# Fitting a minibinder to an iron-molybdenum cofactor biosynthesis domain

The starting design, an 89-residue helical minibinder, lays its first two helices against a dinitrogenase iron-molybdenum cofactor biosynthesis domain-containing protein from Nitrososphaerota.

Target: MKDEILIDYVRIAVASDGKKGLEDVVSHVFGRAKTFTIIEIEDDHVKEVKVIENPGIKYRYGCGPIAVKTLVDLGVNVVIASEFGPSVSTILEQHGIKRHKSRSGLKIKDALKEFLTSSST

Starting binder: SSEERKLLAVVANLLNLAEELAEQEDPEARRIIQEIMAEQIRRARRLWREEGSADREFRRMVYSALEEVRRRQGANPPEELEEFLREVA

Predicted complex (target, then binder):
Amino acid sequence: MKDEILIDYVRIAVASDGKKGLEDVVSHVFGRAKTFTIIEIEDDHVKEVKVIENPGIKYRYGCGPIAVKTLVDLGVNVVIASEFGPSVSTILEQHGIKRHKSRSGLKIKDALKEFLTSSST
Amino acid sequence: SSEERKLLAVVANLLNLAEELAEQEDPEARRIIQEIMAEQIRRARRLWREEGSADREFRRMVYSALEEVRRRQGANPPEELEEFLREVA
């Protein structure tokens, strides 16, 4: 797929703590999120919503980097969270994954709308 | 420079990862962190080779940080780290 106008496919991971999909809320910090809500956007429409567990959450150390590796392997293009640690930020940037900072507690559907609006402007 | 900033970010990340590895007891988590560190070392080596010969103070700073990464990893540092240390020396 070409990136200009022809690639309207985006895979977005939102740091979350539940399994409610778009009705869930943005978690406090990326690396300690219990789940990631994976949203596939095609032609500016939500195509699919899936929720995965954060495989790093069970570890006291290395949680953030392990979470990022998982999202990189899933082909995520954008991550939405309220805060990103420096190690996480470095790895995401290296893989060309956009970080969109949002507010903890905001509904994911609203955080998604906010991102899509800021990206199209 | 932009390349120097990228290299320093990778080295800082390696320091953080090495400290997390030192505290991690779960073998699977340790293996994953080590994989991430190996990728970061390879990336830092690429940036170093592309940057070329750097300012003497910058070179010393990178070398000191890499020595600290090695120290935090404990015994049996990866061969790529040892190779990188020799390249920076």

Binder helix 1 runs past target Ser87, Thr90 and Pro65 to the loop bearing Tyr59, Tyr61 and Gly62. Helix 2 returns across target Ile66, Lys69 and Gln94. Every structure and binding effect here is computed by a predictive model, not measured. Each candidate edits the template, the best design so far.

## 1. L17I and A29T

Binder Leu17 rests on target Pro65, and Ala29 on target Tyr59. The pair is flagged for a large predicted affinity loss. No reliable binding arrangement emerges. Both replacements branch near the backbone, which may crowd these contacts.

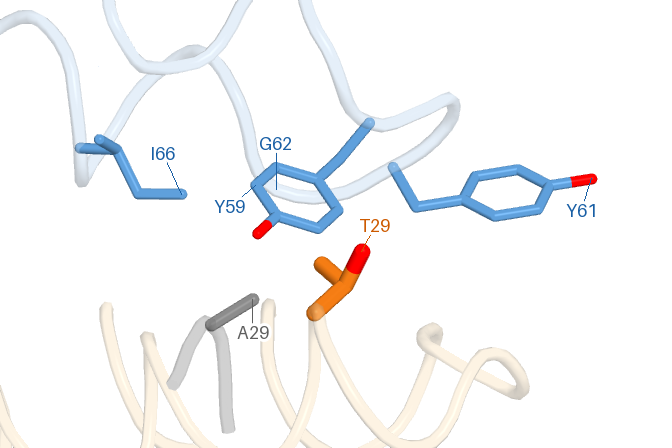
A29T near target Tyr59, Tyr61, Gly62 and Ile66, with the old side chain gray, the new orange and target residues blue. These views use one predicted model apiece and draw its polar contacts as dashes; the description keeps to bonds found in a majority of the models.

## 2. A9H and E35G

Binder Ala9 grazes target Thr90, and Glu35 grazes target Lys69. The thing to know is that these edits weaken the predicted interaction. His9 remains marginal and Gly35 loses contact, although binder Glu39 gains a hydrogen bond to target His95. Glycine may destabilize the helix.

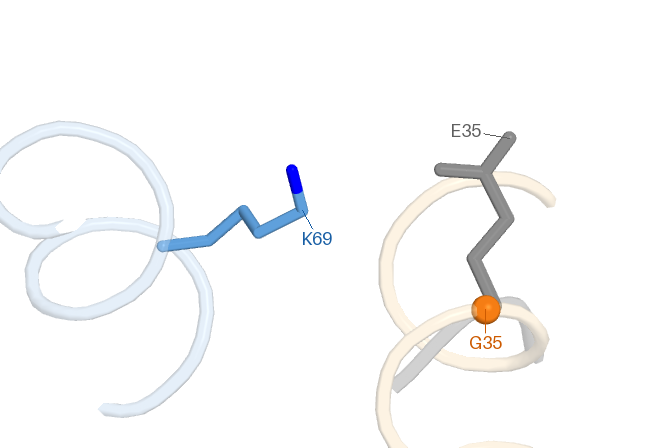
E35G near target Lys69.

## 3. V10S and A29V

Binder Val10 skims target Gln94, while Ala29 meets target Tyr59. Predicted affinity declines steeply from the template. The model cannot place the binder with confidence. A second branched replacement for Ala29 suggests limited room, though Ser10 could contribute.

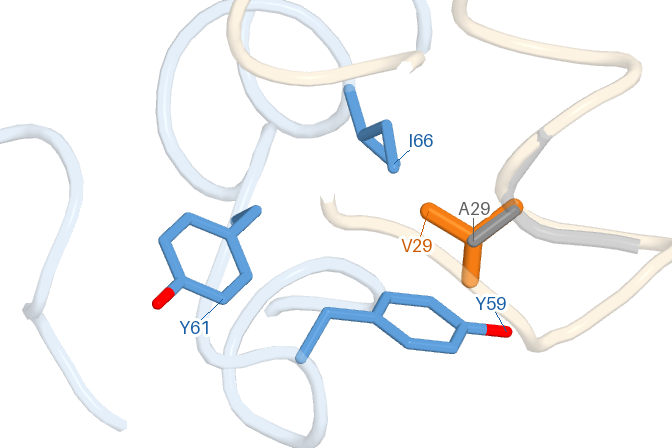
A29V, overlaid on the earlier pose, near target Tyr59, Tyr61 and Ile66.

## 4. Q24L and D26F

In the binder's loop, Gln24 hydrogen-bonds to the backbone of target Tyr61, and Asp26 touches target Tyr59. Per the model, recognition probably stays intact. Leu24 and Phe26 lie against the same tyrosines, so nonpolar contact may offset the lost bond.

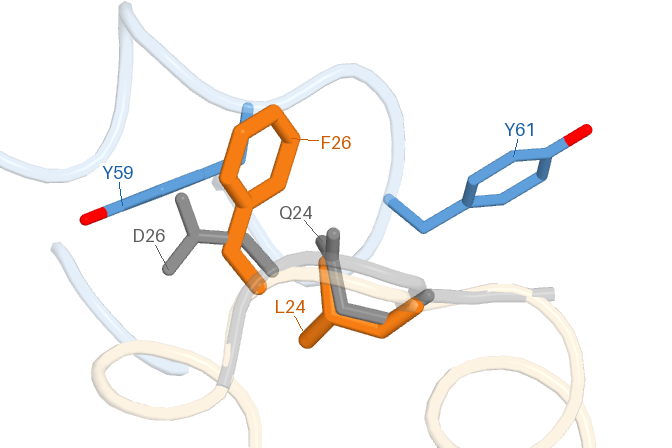
Q24L and D26F beside target Tyr59 and Tyr61.

## 5. A9E and E20N

Binder Ala9 sits at the edge of target Thr90, and Glu20 against target Gly62. The computed flag is a possible lack of effect on affinity. Glu9 stays peripheral, while Asn20 also touches target Tyr61. The charge at position 20 appears dispensable.

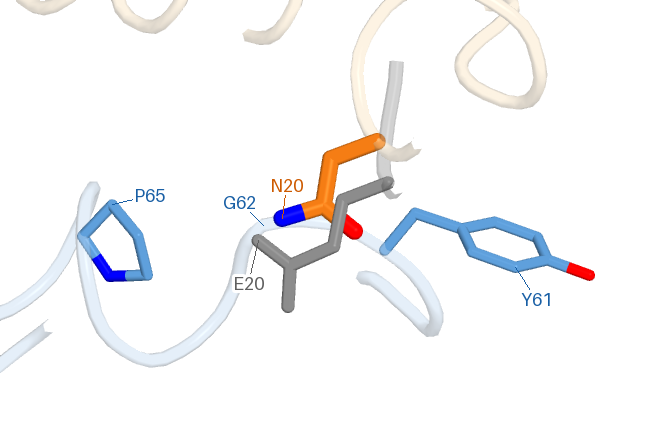
E20N near target Tyr61, Gly62 and Pro65.

## 6. E20D and E23M

Binder Glu20 contacts target Gly62, and Glu23 target Tyr61. These edits strengthen the predicted interaction, and both enter the template. Asp20 touches target Tyr61 and Gly62, while Met23 lies on Tyr61. Methionine may suit the ring better than a carboxylate does, but neither edit is tested alone.

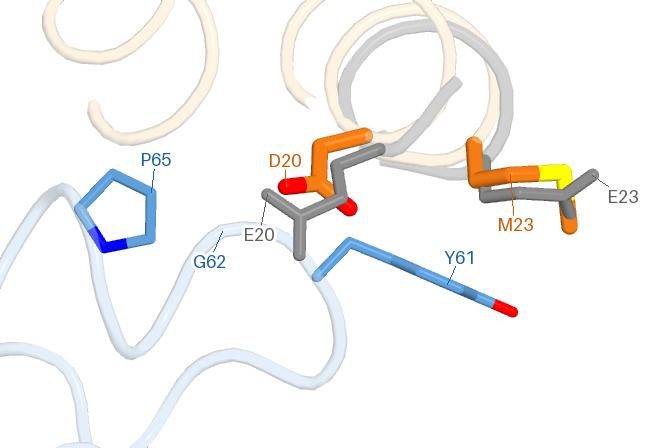
E20D and E23M near target Tyr61, Gly62 and Pro65.

## 7. M23H and E35D

Binder Met23 rests on target Tyr61, and Glu35 now forms a salt bridge with target Lys69. Computed affinity shows no real departure from the template. His23 keeps the ring contact, while the shorter Asp35 loses the lysine, suggesting that the bridge is optional.

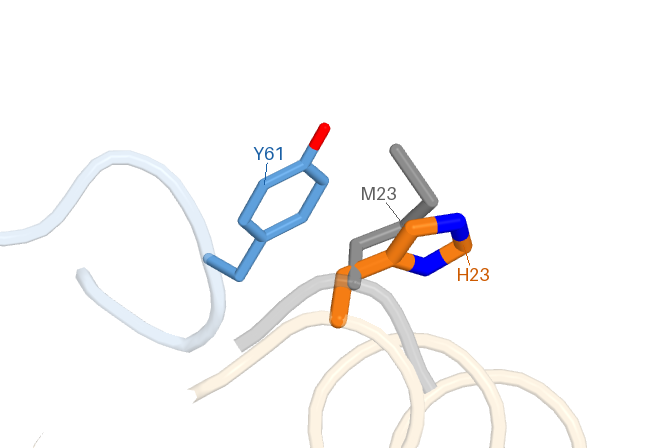
M23H beside target Tyr61.

## 8. A29R and E39Y

Binder Ala29 abuts target Tyr59, and Glu39 hydrogen-bonds to target His95. Per the model, recognition is probably severely impaired. No dependable complex is predicted. Crowding at position 29 would fit all three replacements for alanine, although each comes with another edit.

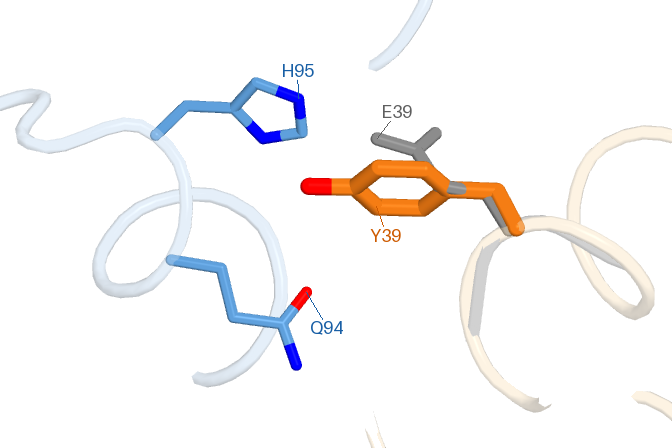
E39Y, overlaid on the earlier pose, near target Gln94 and His95.

## 9. D20L and R43Y

Binder Asp20 touches target Tyr61 and Gly62, while Arg43 leans on target Gln94. The pair is flagged as roughly neutral for predicted affinity. Leu20 keeps only Tyr61, and Tyr43 keeps Gln94. Binder Glu39 gains a salt bridge to target Lys69 and a backbone hydrogen bond with Gln94, which may compensate for any loss.

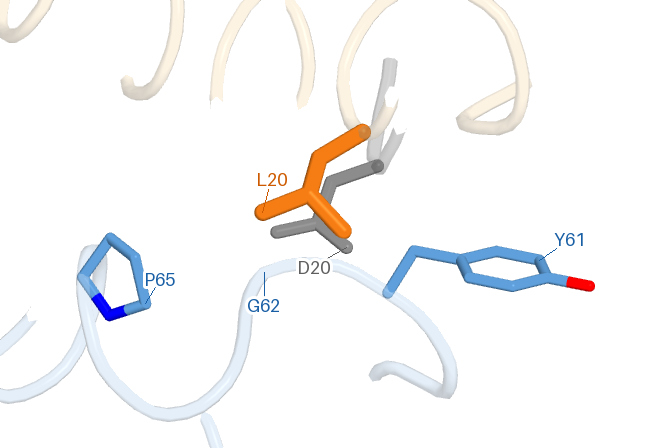
D20L near target Tyr61, Gly62 and Pro65.

## 10. I36E and E39D

Binder Ile36 lies across target Pro65 and Lys69, and Glu39 bonds to target His95. The main point is a sharply weaker predicted interaction. Glu36 shifts to target Ile91 and hydrogen-bonds to His95, which Asp39 only brushes. Binder Glu35 no longer lies against Lys69, and Gln40 loses its bond to target Gln94. Putting a charge on a nonpolar patch is a likely cause.

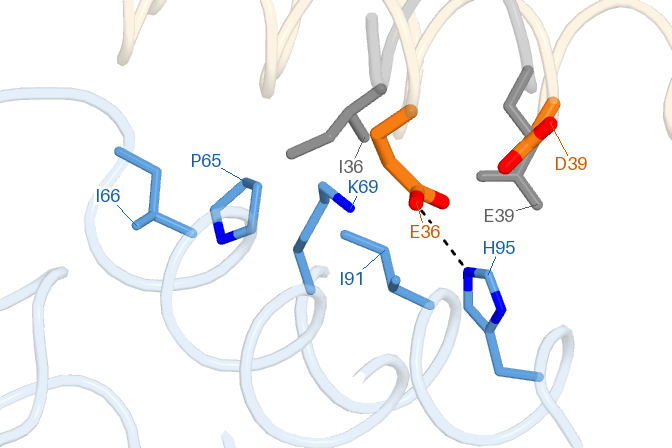
I36E and E39D near target Pro65, Ile66, Lys69, Ile91 and His95.

## 11. N16Y and M23L

Binder Asn16 hydrogen-bonds to target Ser87, and Met23 meets target Tyr61. Predicted affinity stays about level with the template. Tyr16 only skims the serine, and Leu23 keeps the ring contact. The hydrogen bond apparently contributes little.

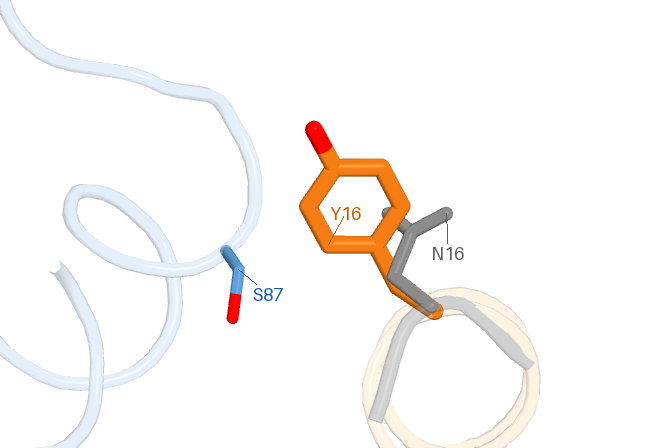
N16Y beside target Ser87.

## 12. Q24R and D26E

Binder Gln24 bonds to the backbone of target Tyr61, and Asp26 adjoins target Tyr59. The model indicates that recognition probably suffers badly. Arg24 touches both tyrosines without that bond, Glu26 stays on Tyr59, and binder Glu35 disengages from target Lys69. Similar losses were tolerated earlier, so the longer charged side chains may themselves fit poorly.

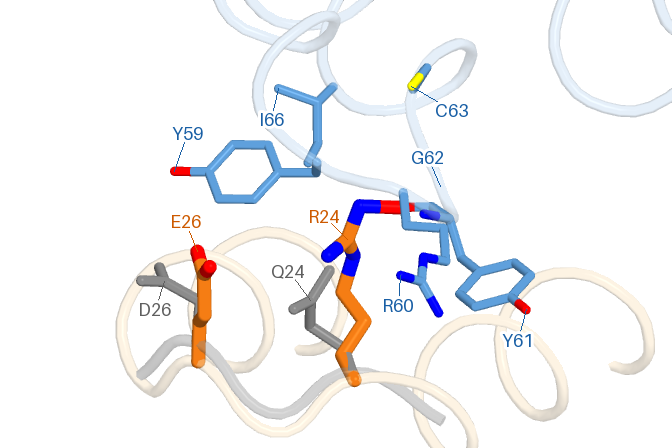
Q24R and D26E near target Tyr59, Arg60, Tyr61, Gly62, Cys63 and Ile66.

## 13. N13T and M61R

Binder Asn13 touches target Ser87 and Thr90, hydrogen-bonding to the serine. Binder Met61, on helix 3, has no lasting target contact. The flag is for a large predicted affinity gain, and both edits join the template. Thr13 gives up the bond and nestles against target Ser87 and Ile91, where its methyl group may suit the nonpolar surface. Arg61 stays off the interface, but an indirect contribution cannot be excluded.

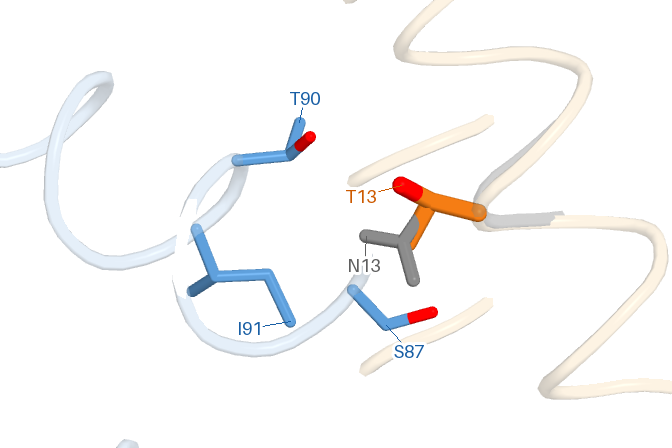
N13T near target Ser87, Thr90 and Ile91.

## 14. E3K and M23G

Binder Glu3 makes no stable target contact, whereas Met23 lies on target Tyr61. The edits leave the predicted interaction essentially alone. Lys3 remains uninvolved and Gly23 scarcely reaches the ring, so this template seems not to depend on methionine there.

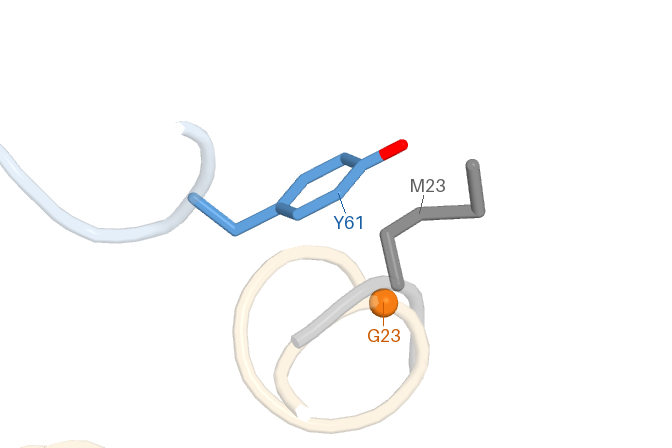
M23G beside target Tyr61.

## 15. E39R and R43F

Binder Glu39 now lacks a consistent target contact, and Arg43 rests on target Gln94. Computed affinity declines from the template. Yet Arg39 lies against target His95 and hydrogen-bonds to it, Phe43 keeps Gln94, and binder Thr13 gains contact and a hydrogen bond with target Thr90. These contacts do not explain the decline, though Arg39 might repel target Lys69.

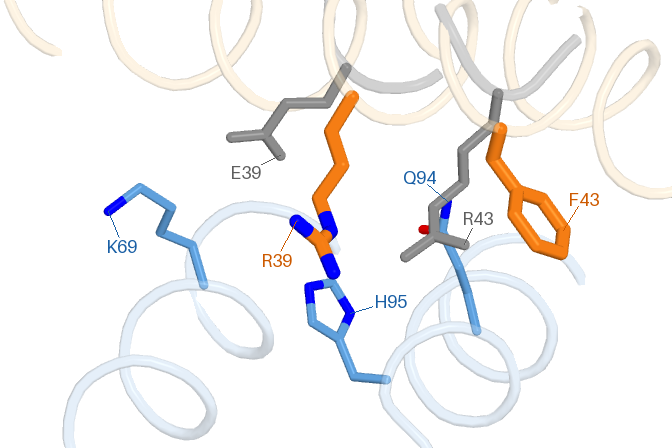
E39R and R43F near target Lys69, Gln94 and His95.

## 16. L15I and E83A

Neither binder Leu15, on helix 1, nor Glu83, on helix 4, steadily touches the target. Per the model, recognition is probably unchanged. Both replacements also stay clear, which likely explains the tolerance.

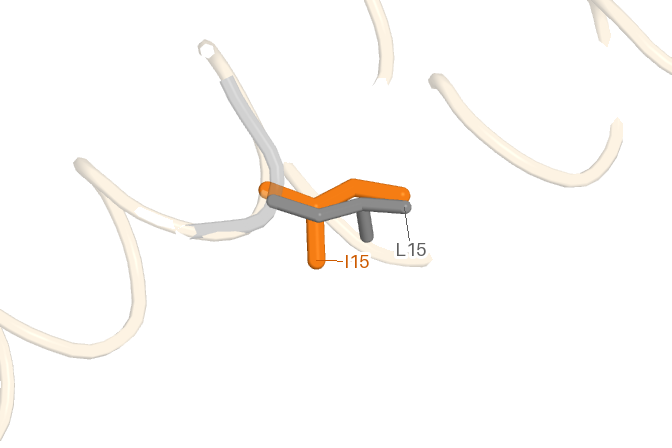
L15I, with no target residue close enough to draw.

## 17. L17F and Q40N

Binder Leu17 sits on target Pro65, and Gln40 hydrogen-bonds to target Gln94. The pair is flagged for a large predicted loss of affinity. Asn40 keeps the bond, while Phe17 spreads across target Pro65, Ser87 and Ile91. Binder Thr13 leaves Ile91 to touch and hydrogen-bond with target Thr90, and binder Asp26 gains a hydrogen bond to target Tyr59. The bulky ring may be displacing the threonine.

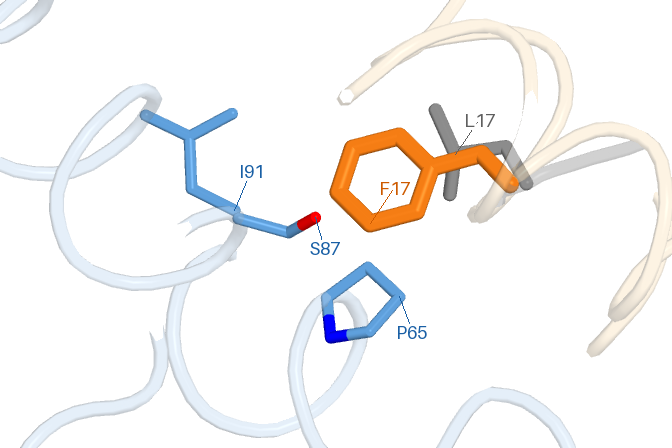
L17F near target Pro65, Ser87 and Ile91.

## 18. T13Q and Q40L

Binder Thr13 meets target Ser87 and Ile91, while Gln40 bonds to target Gln94. Together, the edits greatly weaken the predicted interaction. Gln13 reproduces the original asparagine's contacts with target Ser87 and Thr90, and Leu40 disengages, though binder Glu39 gains a salt bridge to target Lys69. Losing Ile91, Gln94 or both could be responsible.

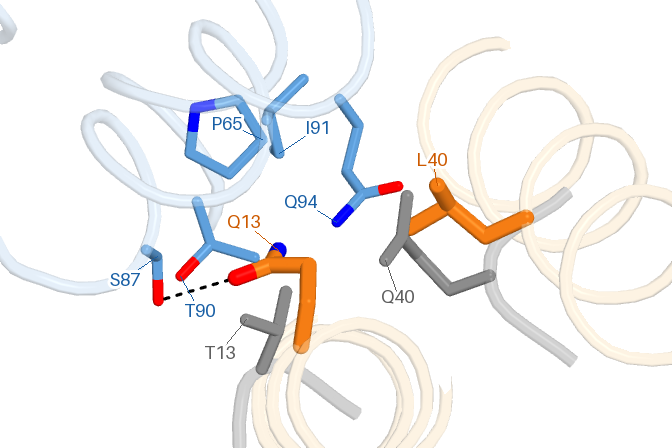
T13Q and Q40L near target Pro65, Ser87, Thr90, Ile91 and Gln94.

## The resulting design

Candidate 13 is the best overall. It carries N13T, E20D, E23M and M61R, with a confidently modelled interface and far better predicted binding than the start.

Final binder: SSEERKLLAVVATLLNLAEDLAMQEDPEARRIIQEIMAEQIRRARRLWREEGSADREFRRRVYSALEEVRRRQGANPPEELEEFLREVA

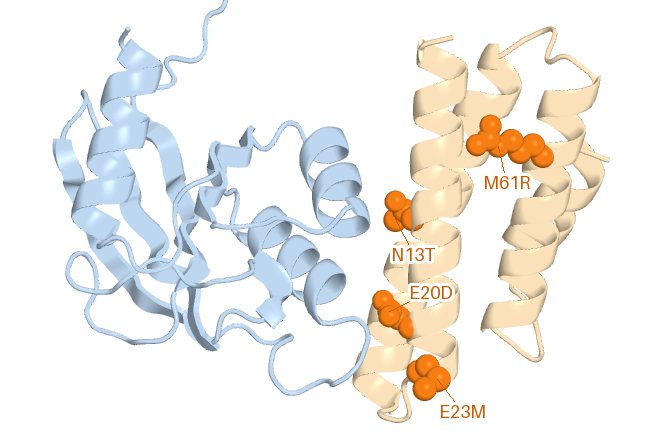
The final complex, with the target pale blue, the binder pale orange and changed side chains as orange spheres.

## What this target wants

Because edits come in pairs, preferences at single positions are inferences. The predictions favor a closely fitted, largely nonpolar center: compact Thr13 against target Ser87 and Ile91, Leu17 on target Pro65, and Ile36 across target Pro65 and Lys69. They also favor keeping Ala29 small beside target Tyr59 and retaining Gln40's hydrogen bond to target Gln94.

Binder positions 16, 20 and 23 accept varied side chains, and loop positions 24 and 26 tolerate nonpolar ones. The modelled results argue against enlarging residue 29, reshaping Leu17, charging position 36, or placing long charged side chains together at 24 and 26. Added hydrogen bonds and salt bridges do not reliably improve predicted binding, and the fit of the center appears to matter more.